# Fitting a nanobody to a Chitinophagaceae sulfurtransferase

How do you grip a surface that is oily in one place and charged right beside it? This site on a Chitinophagaceae sulfurtransferase mixes leucine and isoleucine with arginines and acids. Covering hydrocarbon is generally favorable, but stripping water from a charge has a cost.

The target: MISLIKQLFGSKTDLEMILKNGAVILDVRTKNEYDAGHIQHSRHVPLDIIRQQLNQLKKLNKPIITVCRSGSRSAIAKSLLQNAGIEAYNGGSWITFKNKYGIK

The starting nanobody: QVQLQESGGGLVQPGGSLRLSCAASGSISGLLYIGWYRQDPGKGRELVALILKDDYPLYAGSVKGRFTISRDNAKNTVYLEMSSLKPEDTAVYYCNANRIGSSGYGEDFWGQGTQVTVSS

In silico complex, binder last:
């Protein structure tokens, strides 16, 4: 039996708290993909230019959750950000992430 | 359509070395990235190493200093030289590539995987 209490106390993830504490959602898909649909208020930096934007992203002084279509690009983006000293997490698929956390 | 074929997996003792190869069916010089992920049973795939379009190599922290990625554009092949192997490196290793297609959308390609087992 999976109770609502276990869902609230035992299954909540680190990303939910990171998101609630003001993390930036960083969409690393292409412009065409982002324009076709994306998480509202997400920041858009395609993967191939993210290394040129590291200083600007660092100045946000916020944790960054990377998203993409399937999770591969966002894993790479997370590693690039972490190597630059930015607190970052792989959020995976933007559709799955959006639906999991009930965001627009 | 890019097809990826891994080879070079196998059984090796701790401290040993292996070289993985990933042969692509087409040119790798225009890809957004190409490299390697690995997967433990019951877990998701994790980044190991890859080469970005501008030849920038990226390594997971757990493999830095032990693994080296390289590519041979003439052979359309990417290599992963693995040394100082540990039991924790036991996994299925998948070649992965991405390109921006003509529609402006990213296209992911995955190989079938090659098993690496590190055990005494």
């Amino acid at each position: 039996m999976i109770s609502l209490i276990k869902q609230l106390f035992g299954s909540k993830t680190d990303l939910e708290m990171i998101l609630k504490n003001g993390a930036v959602i960083l969409d690393v898909r292409t412009k065409n993909e982002y324009d076709a649909g994306h998480i509202q208020h997400s920041r858009h930096v395609p993967l191939d230019i993210i290394r040129q934007q590291l200083n600007q992203l660092k100045k946000l002084n916020k944790p960054i959750i990377t998203v993409c279509r399937s999770g591969s690009r966002s894993a790479i983006a997370k590693s690039l950000l972490q190597n630059a000293g930015i607190e970052a997490y792989n959020g995976g698929s933007w559709i799955t992430f959006k639906n999991k956390y009930g965001i627009k | 359509q890019v097809q990826l074929q891994e080879s070079g997996g196998g059984l090796v003792q701790p401290g040993g070395s292996l070289r993985l190869s990933c042969a692509a069916s087409g040119s790798i010089s225009g890809l957004l990235y190409i490299g390697w992920y690995r997967q433990d049973p019951g877990k998701g795939r994790e980044l190991v190493a890859l080469i970005l379009k501008d030849d920038y190599p990226l390594y997971a922290g757990s493999v830095k200093g032990r693994f080296t990625i390289s590519r041979d554009n003439a052979k359309n092949t990417v290599y992963l030289e693995m040394s100082s192997l540990k039991p924790e490196d036991t996994a299925v290793y998948y070649c992965n590539a991405n390109r921006i297609g003509s529609s402006g959308y990213g296209e992911d390609f995955w190989g079938q995987g090659t098993q690496v087992t590190v055990s005494s």

All structures and binding effects here are model predictions, not experimental findings. Numbering runs sequentially along each chain, without an antibody scheme. Substitutions are always in the binder, and each mutant is built on and compared with the running best, initially the starting nanobody.

## 1. p.Leu52Tyr/p.Gly106Tyr

Leu52 in CDR2 grazes target Arg51 and Ile76, while the backbone of Gly106 in CDR3 hydrogen-bonds to target Glu33 and Arg69. The pair is predicted to impair binding severely. Tyr52 rests on target Arg51, and Tyr106 trades the glycine's bonds for contacts with target Arg29, Thr30, Leu47, Asp48 and Arg73. Binder Tyr33 and Asp108 each lose a contact, suggesting that the added bulk disturbs the fit.

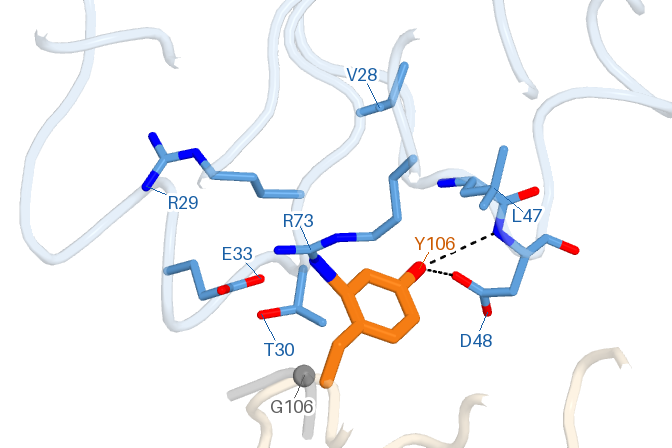
The p.Gly106Tyr substitution near target Thr30, Asp48 and Arg73, with the old residue gray, the new orange and the target blue. Dashes in these pictures mark polar contacts in a single prediction; a bond that most other predictions lack is treated as absent in the text.

## 2. p.Gly104Asp

Gly104 in CDR3 makes a backbone hydrogen bond to target Thr30. Predicted binding stays about the same. Aspartate keeps that bond, touches target Thr30 and Asn32, and bonds to the latter's backbone, perhaps only repaying the water it displaces.

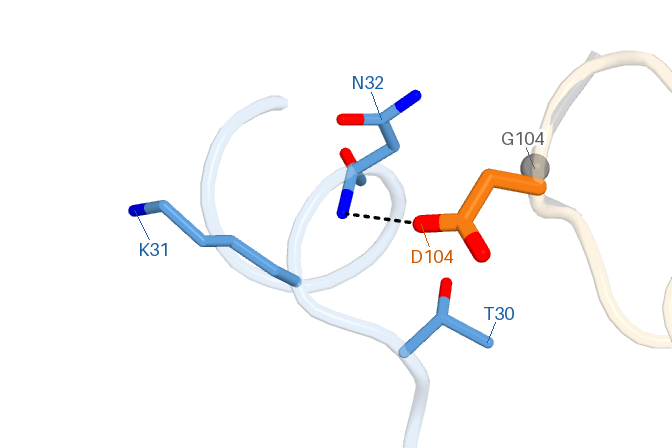
The p.Gly104Asp substitution beside target Thr30, Lys31 and Asn32.

## 3. p.Ile100Leu/p.Asp108Asn

In CDR3, Ile100 leans on target Thr30 and Asp108 hydrogen-bonds to target Ser70. This mutant is predicted to impair binding. Leucine keeps its contact, but asparagine only brushes target Ser70 and Ser72. Either the altered shape or the lost bond could be responsible.

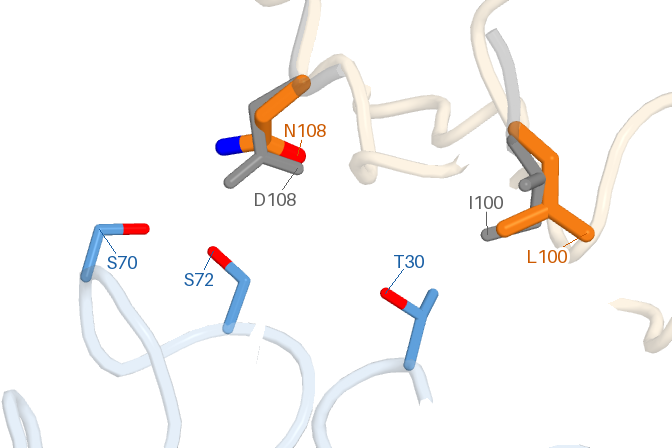
The p.Ile100Leu/p.Asp108Asn pair with target Thr30, Ser70 and Ser72.

## 4. p.Glu107Ile

Glu107 in CDR3 just reaches target Arg69. Isoleucine is predicted to leave binding essentially unchanged. It makes no lasting contact, so the glutamate probably contributes little.

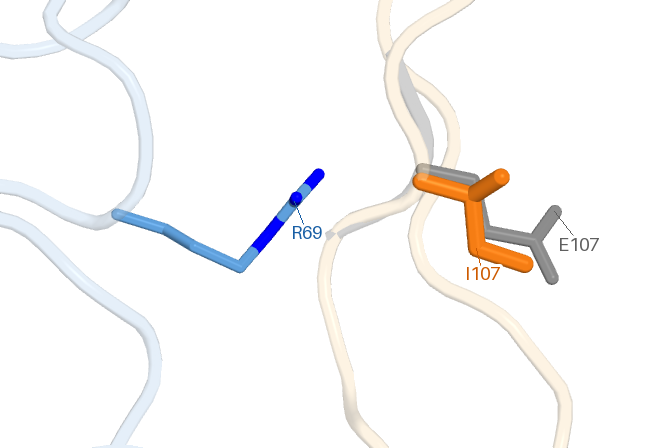
The p.Glu107Ile substitution near target Arg69.

## 5. p.Tyr33Asp/p.Gly104Phe

Tyr33 in CDR1 lies against target Leu47, Arg73 and Ile76, and Gly104 bonds to target Thr30. The prediction is a severe impairment of binding. No reliable docked arrangement emerges. Replacing a ring with a charge beside hydrocarbon could explain this, as could crowding from phenylalanine.

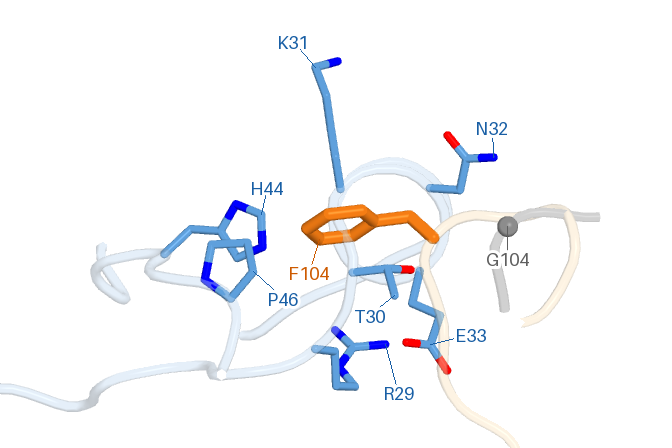
The p.Gly104Phe substitution, overlaid on the earlier design's pose, near target Thr30, Asn32 and His44.

## 6. p.Ile100Ser

Here Ile100, which covers target Thr30, changes alone. Serine is predicted to impair binding. It scarcely reaches the threonine, suggesting that this position needs more nonpolar surface.

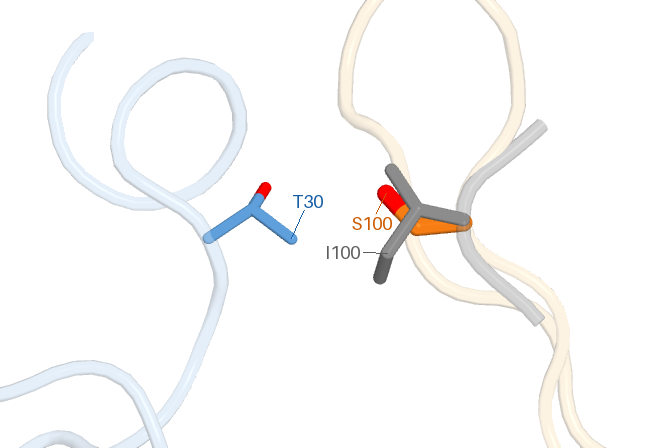
The p.Ile100Ser substitution opposite target Thr30.

## 7. p.Gly106Tyr

Now only Gly106 changes, with its backbone bonds to target Glu33 and Arg69. We again see a predicted impairment, though smaller than in the first mutant. Tyrosine bonds to target Ser72 and lies on Arg73, but the glycine's bonds disappear, along with binder Asp108's bond to target Ser70. A ring seems a poor exchange for that polar network.

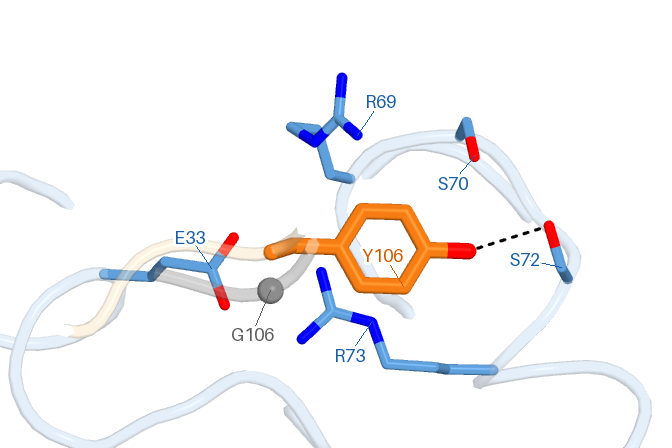
The p.Gly106Tyr substitution among target Glu33, Arg69, Ser72 and Arg73.

## 8. p.Tyr33Phe/p.Asp54Ile

Tyr33 contacts target Leu47, Arg73 and Ile76, while Asp54 in CDR2 forms a salt bridge with target Arg51. Together the substitutions are predicted to impair binding greatly. Phenylalanine retains all three partners, whereas isoleucine hardly meets the arginine. The lost bridge is the likelier cause, although the missing hydroxyl is not tested separately.

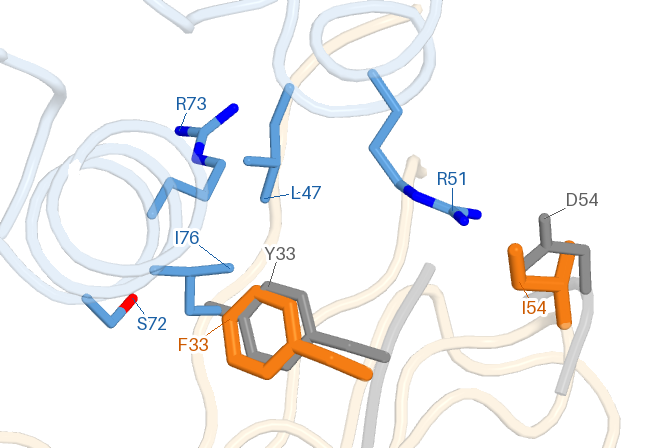
The p.Tyr33Phe/p.Asp54Ile pair with target Leu47, Arg51, Arg73 and Ile76.

## 9. p.Gly106Asp

We return to Gly106 and its backbone bonds to target Glu33 and Arg69. Aspartate is predicted to improve binding, and this mutant becomes the running best. Asp106 forms salt bridges with target Arg69 and Arg73 and nestles against the latter. Pairing with two arginines apparently outweighs the like charge of nearby target Glu33 and the loss of binder contacts from Tyr105 to target Asn32 and from Asp108 to target Ser70.

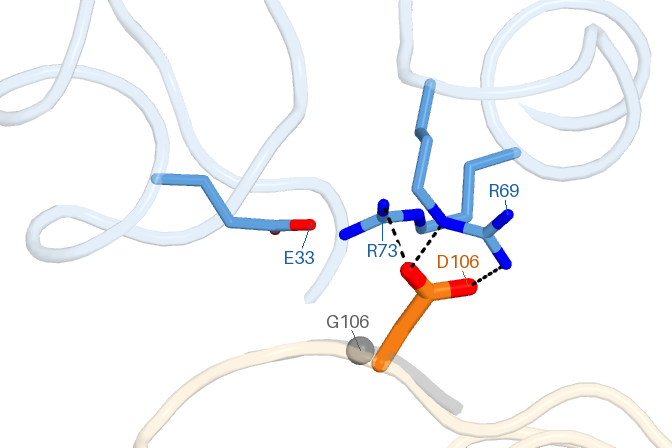
The p.Gly106Asp substitution with target Glu33, Arg69 and Arg73.

## 10. p.Leu32Tyr/p.Leu52Lys

In the running best, Leu32 in CDR1 touches target Leu47, Asp48 and Arg73, and Leu52 touches target Leu80. Predicted binding is severely impaired. The complex cannot be placed with confidence. Tyrosine may be too large, or lysine unwelcome near target Leu80 and Arg51.

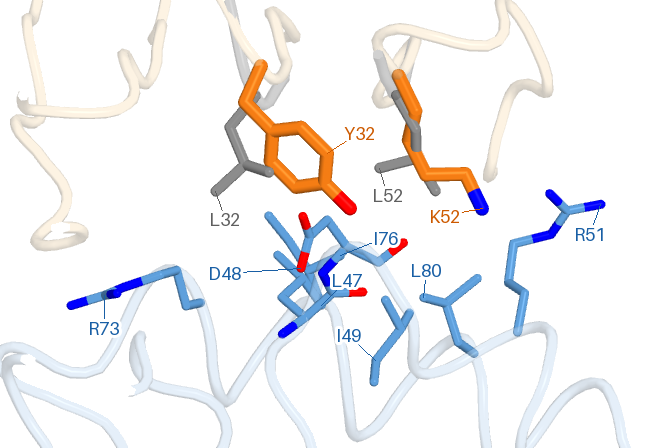
The p.Leu32Tyr/p.Leu52Lys pair, overlaid on the earlier design's pose, near target Leu47, Arg51 and Leu80.

## 11. p.Ile100Phe

Ile100 sits against target Thr30. Phenylalanine is predicted to impair binding sharply. The ring still meets the threonine, but binder Leu52 loses target Leu80, hinting that the whole nanobody shifts. Given the serine result too, this spot seems to need a particular size and shape.

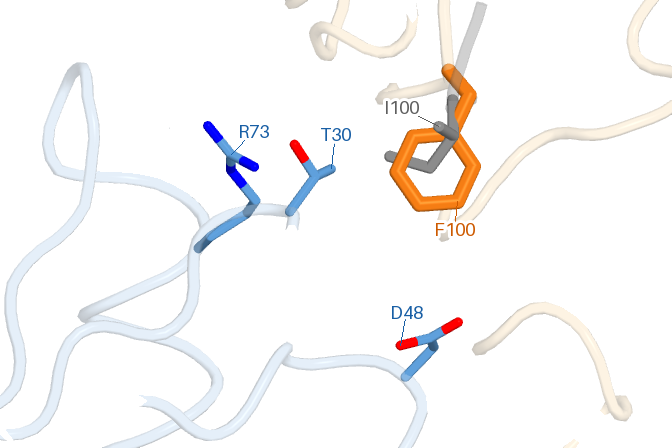
The p.Ile100Phe substitution near target Thr30, Asp48 and Arg73.

## 12. p.Asp106Phe

Asp106 bridges target Arg69 and Arg73. A large predicted impairment of binding follows this substitution. Phenylalanine lies on Arg73 but forms neither bridge, so contact alone probably cannot replace charge pairing.

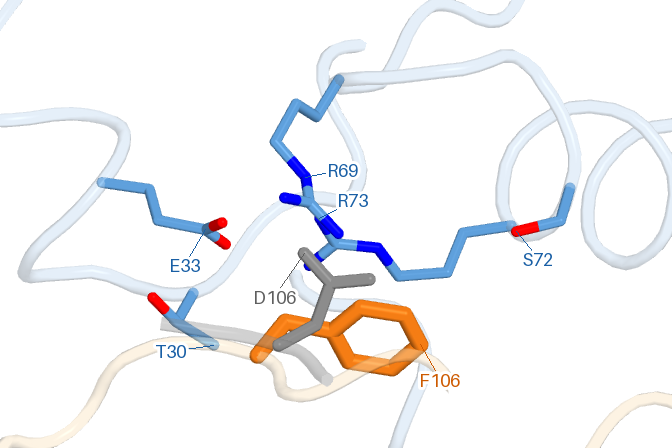
The p.Asp106Phe substitution among target Glu33, Arg69 and Arg73.

## 13. p.Gly30Asn

Gly30 in CDR1 has no steady partner on the target. Asparagine makes no appreciable difference to predicted binding. It too stays clear, consistent with a position outside the interface.

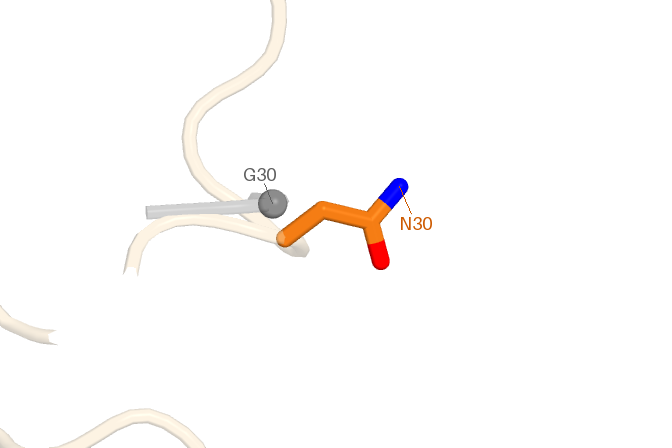
The p.Gly30Asn substitution, with no target residue close enough to draw.

## 14. p.Leu52Ile

Leu52 rests on target Leu80. Its isomer is predicted to impair binding. That contact survives, and binder Lys53 gains a backbone bond to target Arg51, but binder Asp54 loses its salt bridge to the same arginine. Branching nearer the backbone may nudge CDR2 out of position.

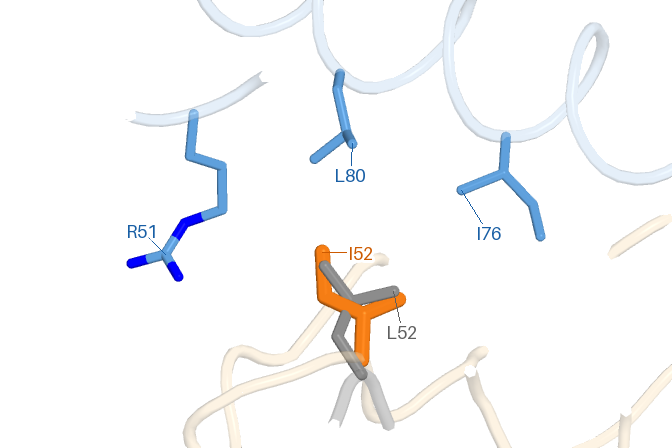
The p.Leu52Ile substitution near target Arg51, Ile76 and Leu80.

## 15. p.Asp106Arg

This substitution reverses the charge of Asp106, the partner of target Arg69 and Arg73. It is predicted to impair binding severely. No dependable binding mode appears, plausibly because a long, positive side chain now faces two others.

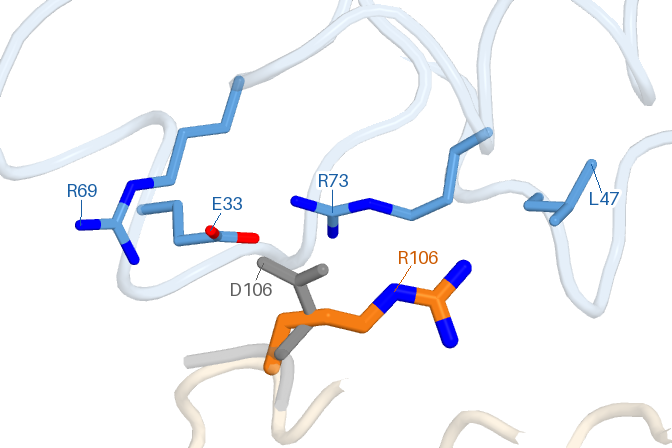
The p.Asp106Arg substitution near target Glu33, Arg69 and Arg73.

## 16. p.Leu50Val

Leu50 in CDR2 presses on target Ile76. Valine is predicted to improve binding and joins Asp106 in the running best. It touches the same isoleucine, so the contacts do not explain the gain; a smaller side chain may simply fit more easily.

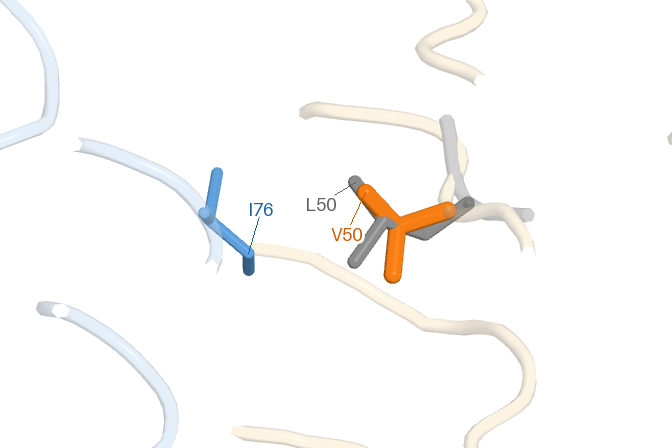
The p.Leu50Val substitution against target Ile76.

## 17. p.Ser29Gly

Ser29 in CDR1 makes no persistent target contact. With glycine, predicted binding holds roughly level, and the running best stands. Glycine also stays clear, and although binder Leu32 loses target Arg73, that appears to cost little.

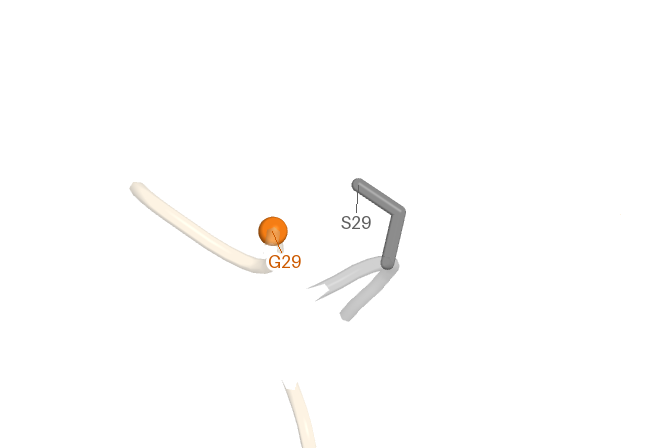
The p.Ser29Gly substitution, with no target residue within drawing range.

## 18. p.Lys53Tyr/p.Asn96Thr

Lys53 in CDR2 has no stable target contact, and Asn96 at the base of CDR3 skims target Ser72. The pair is predicted to improve binding, and both are kept. Tyr53 lies against target Asp48 and hydrogen-bonds to its backbone, while Thr96 makes no steady contact. The tyrosine offers the more visible explanation, but neither substitution is tested alone.

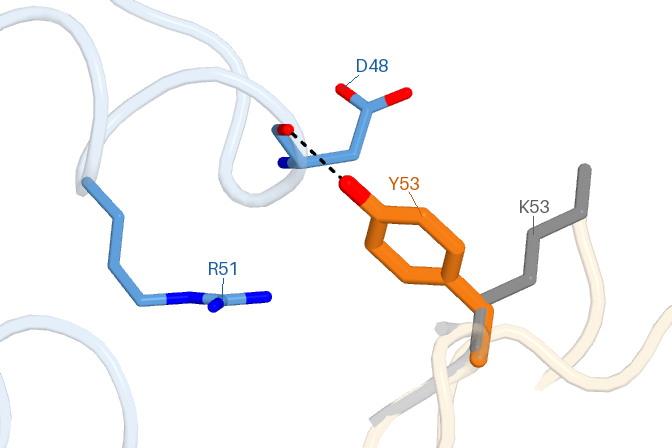
The p.Lys53Tyr substitution beside target Asp48 and Arg51.

## What this target wants

The best design overall carries p.Leu50Val/p.Lys53Tyr/p.Asn96Thr/p.Gly106Asp. It is predicted to improve binding greatly over the start, with a confidently modelled interface.

Its sequence: QVQLQESGGGLVQPGGSLRLSCAASGSISGLLYIGWYRQDPGKGRELVAVILYDDYPLYAGSVKGRFTISRDNAKNTVYLEMSSLKPEDTAVYYCTANRIGSSGYDEDFWGQGTQVTVSS

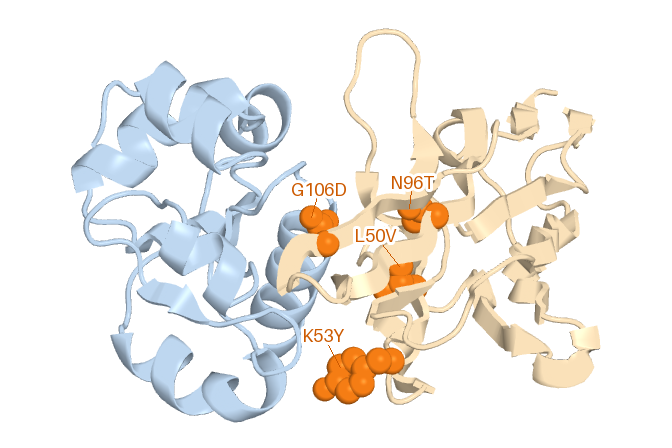
The final complex, with the target pale blue, the binder pale orange and the substituted side chains as orange spheres.

The predictions favor acids facing the target's arginines: binder Asp106 with Arg69 and Arg73, and, less directly tested, binder Asp54 with Arg51. Binder Asp108 also bridges target Arg69 in the final model and again bonds to Ser70.

They also favor closely fitted nonpolar surface. Binder Tyr33, Leu47, Val50 and Leu58 surround target Ile76, binder Leu32 meets target Leu47, and binder Ile100 covers target Thr30. Hydrogen bonds complete the grip, from binder Tyr37 and Tyr53 to the backbone of target Ser72 and Asp48, and from the CDR3 backbone to target Thr30 and Asn32.

The models argue against rings or positive charge at binder position 106, serine or phenylalanine at 100, and isoleucine at 52, while positions 29, 30, 104 and 107 each tolerate a substitution. What they favor is matched charge and shape, since extra contacts alone do not reliably improve predicted binding.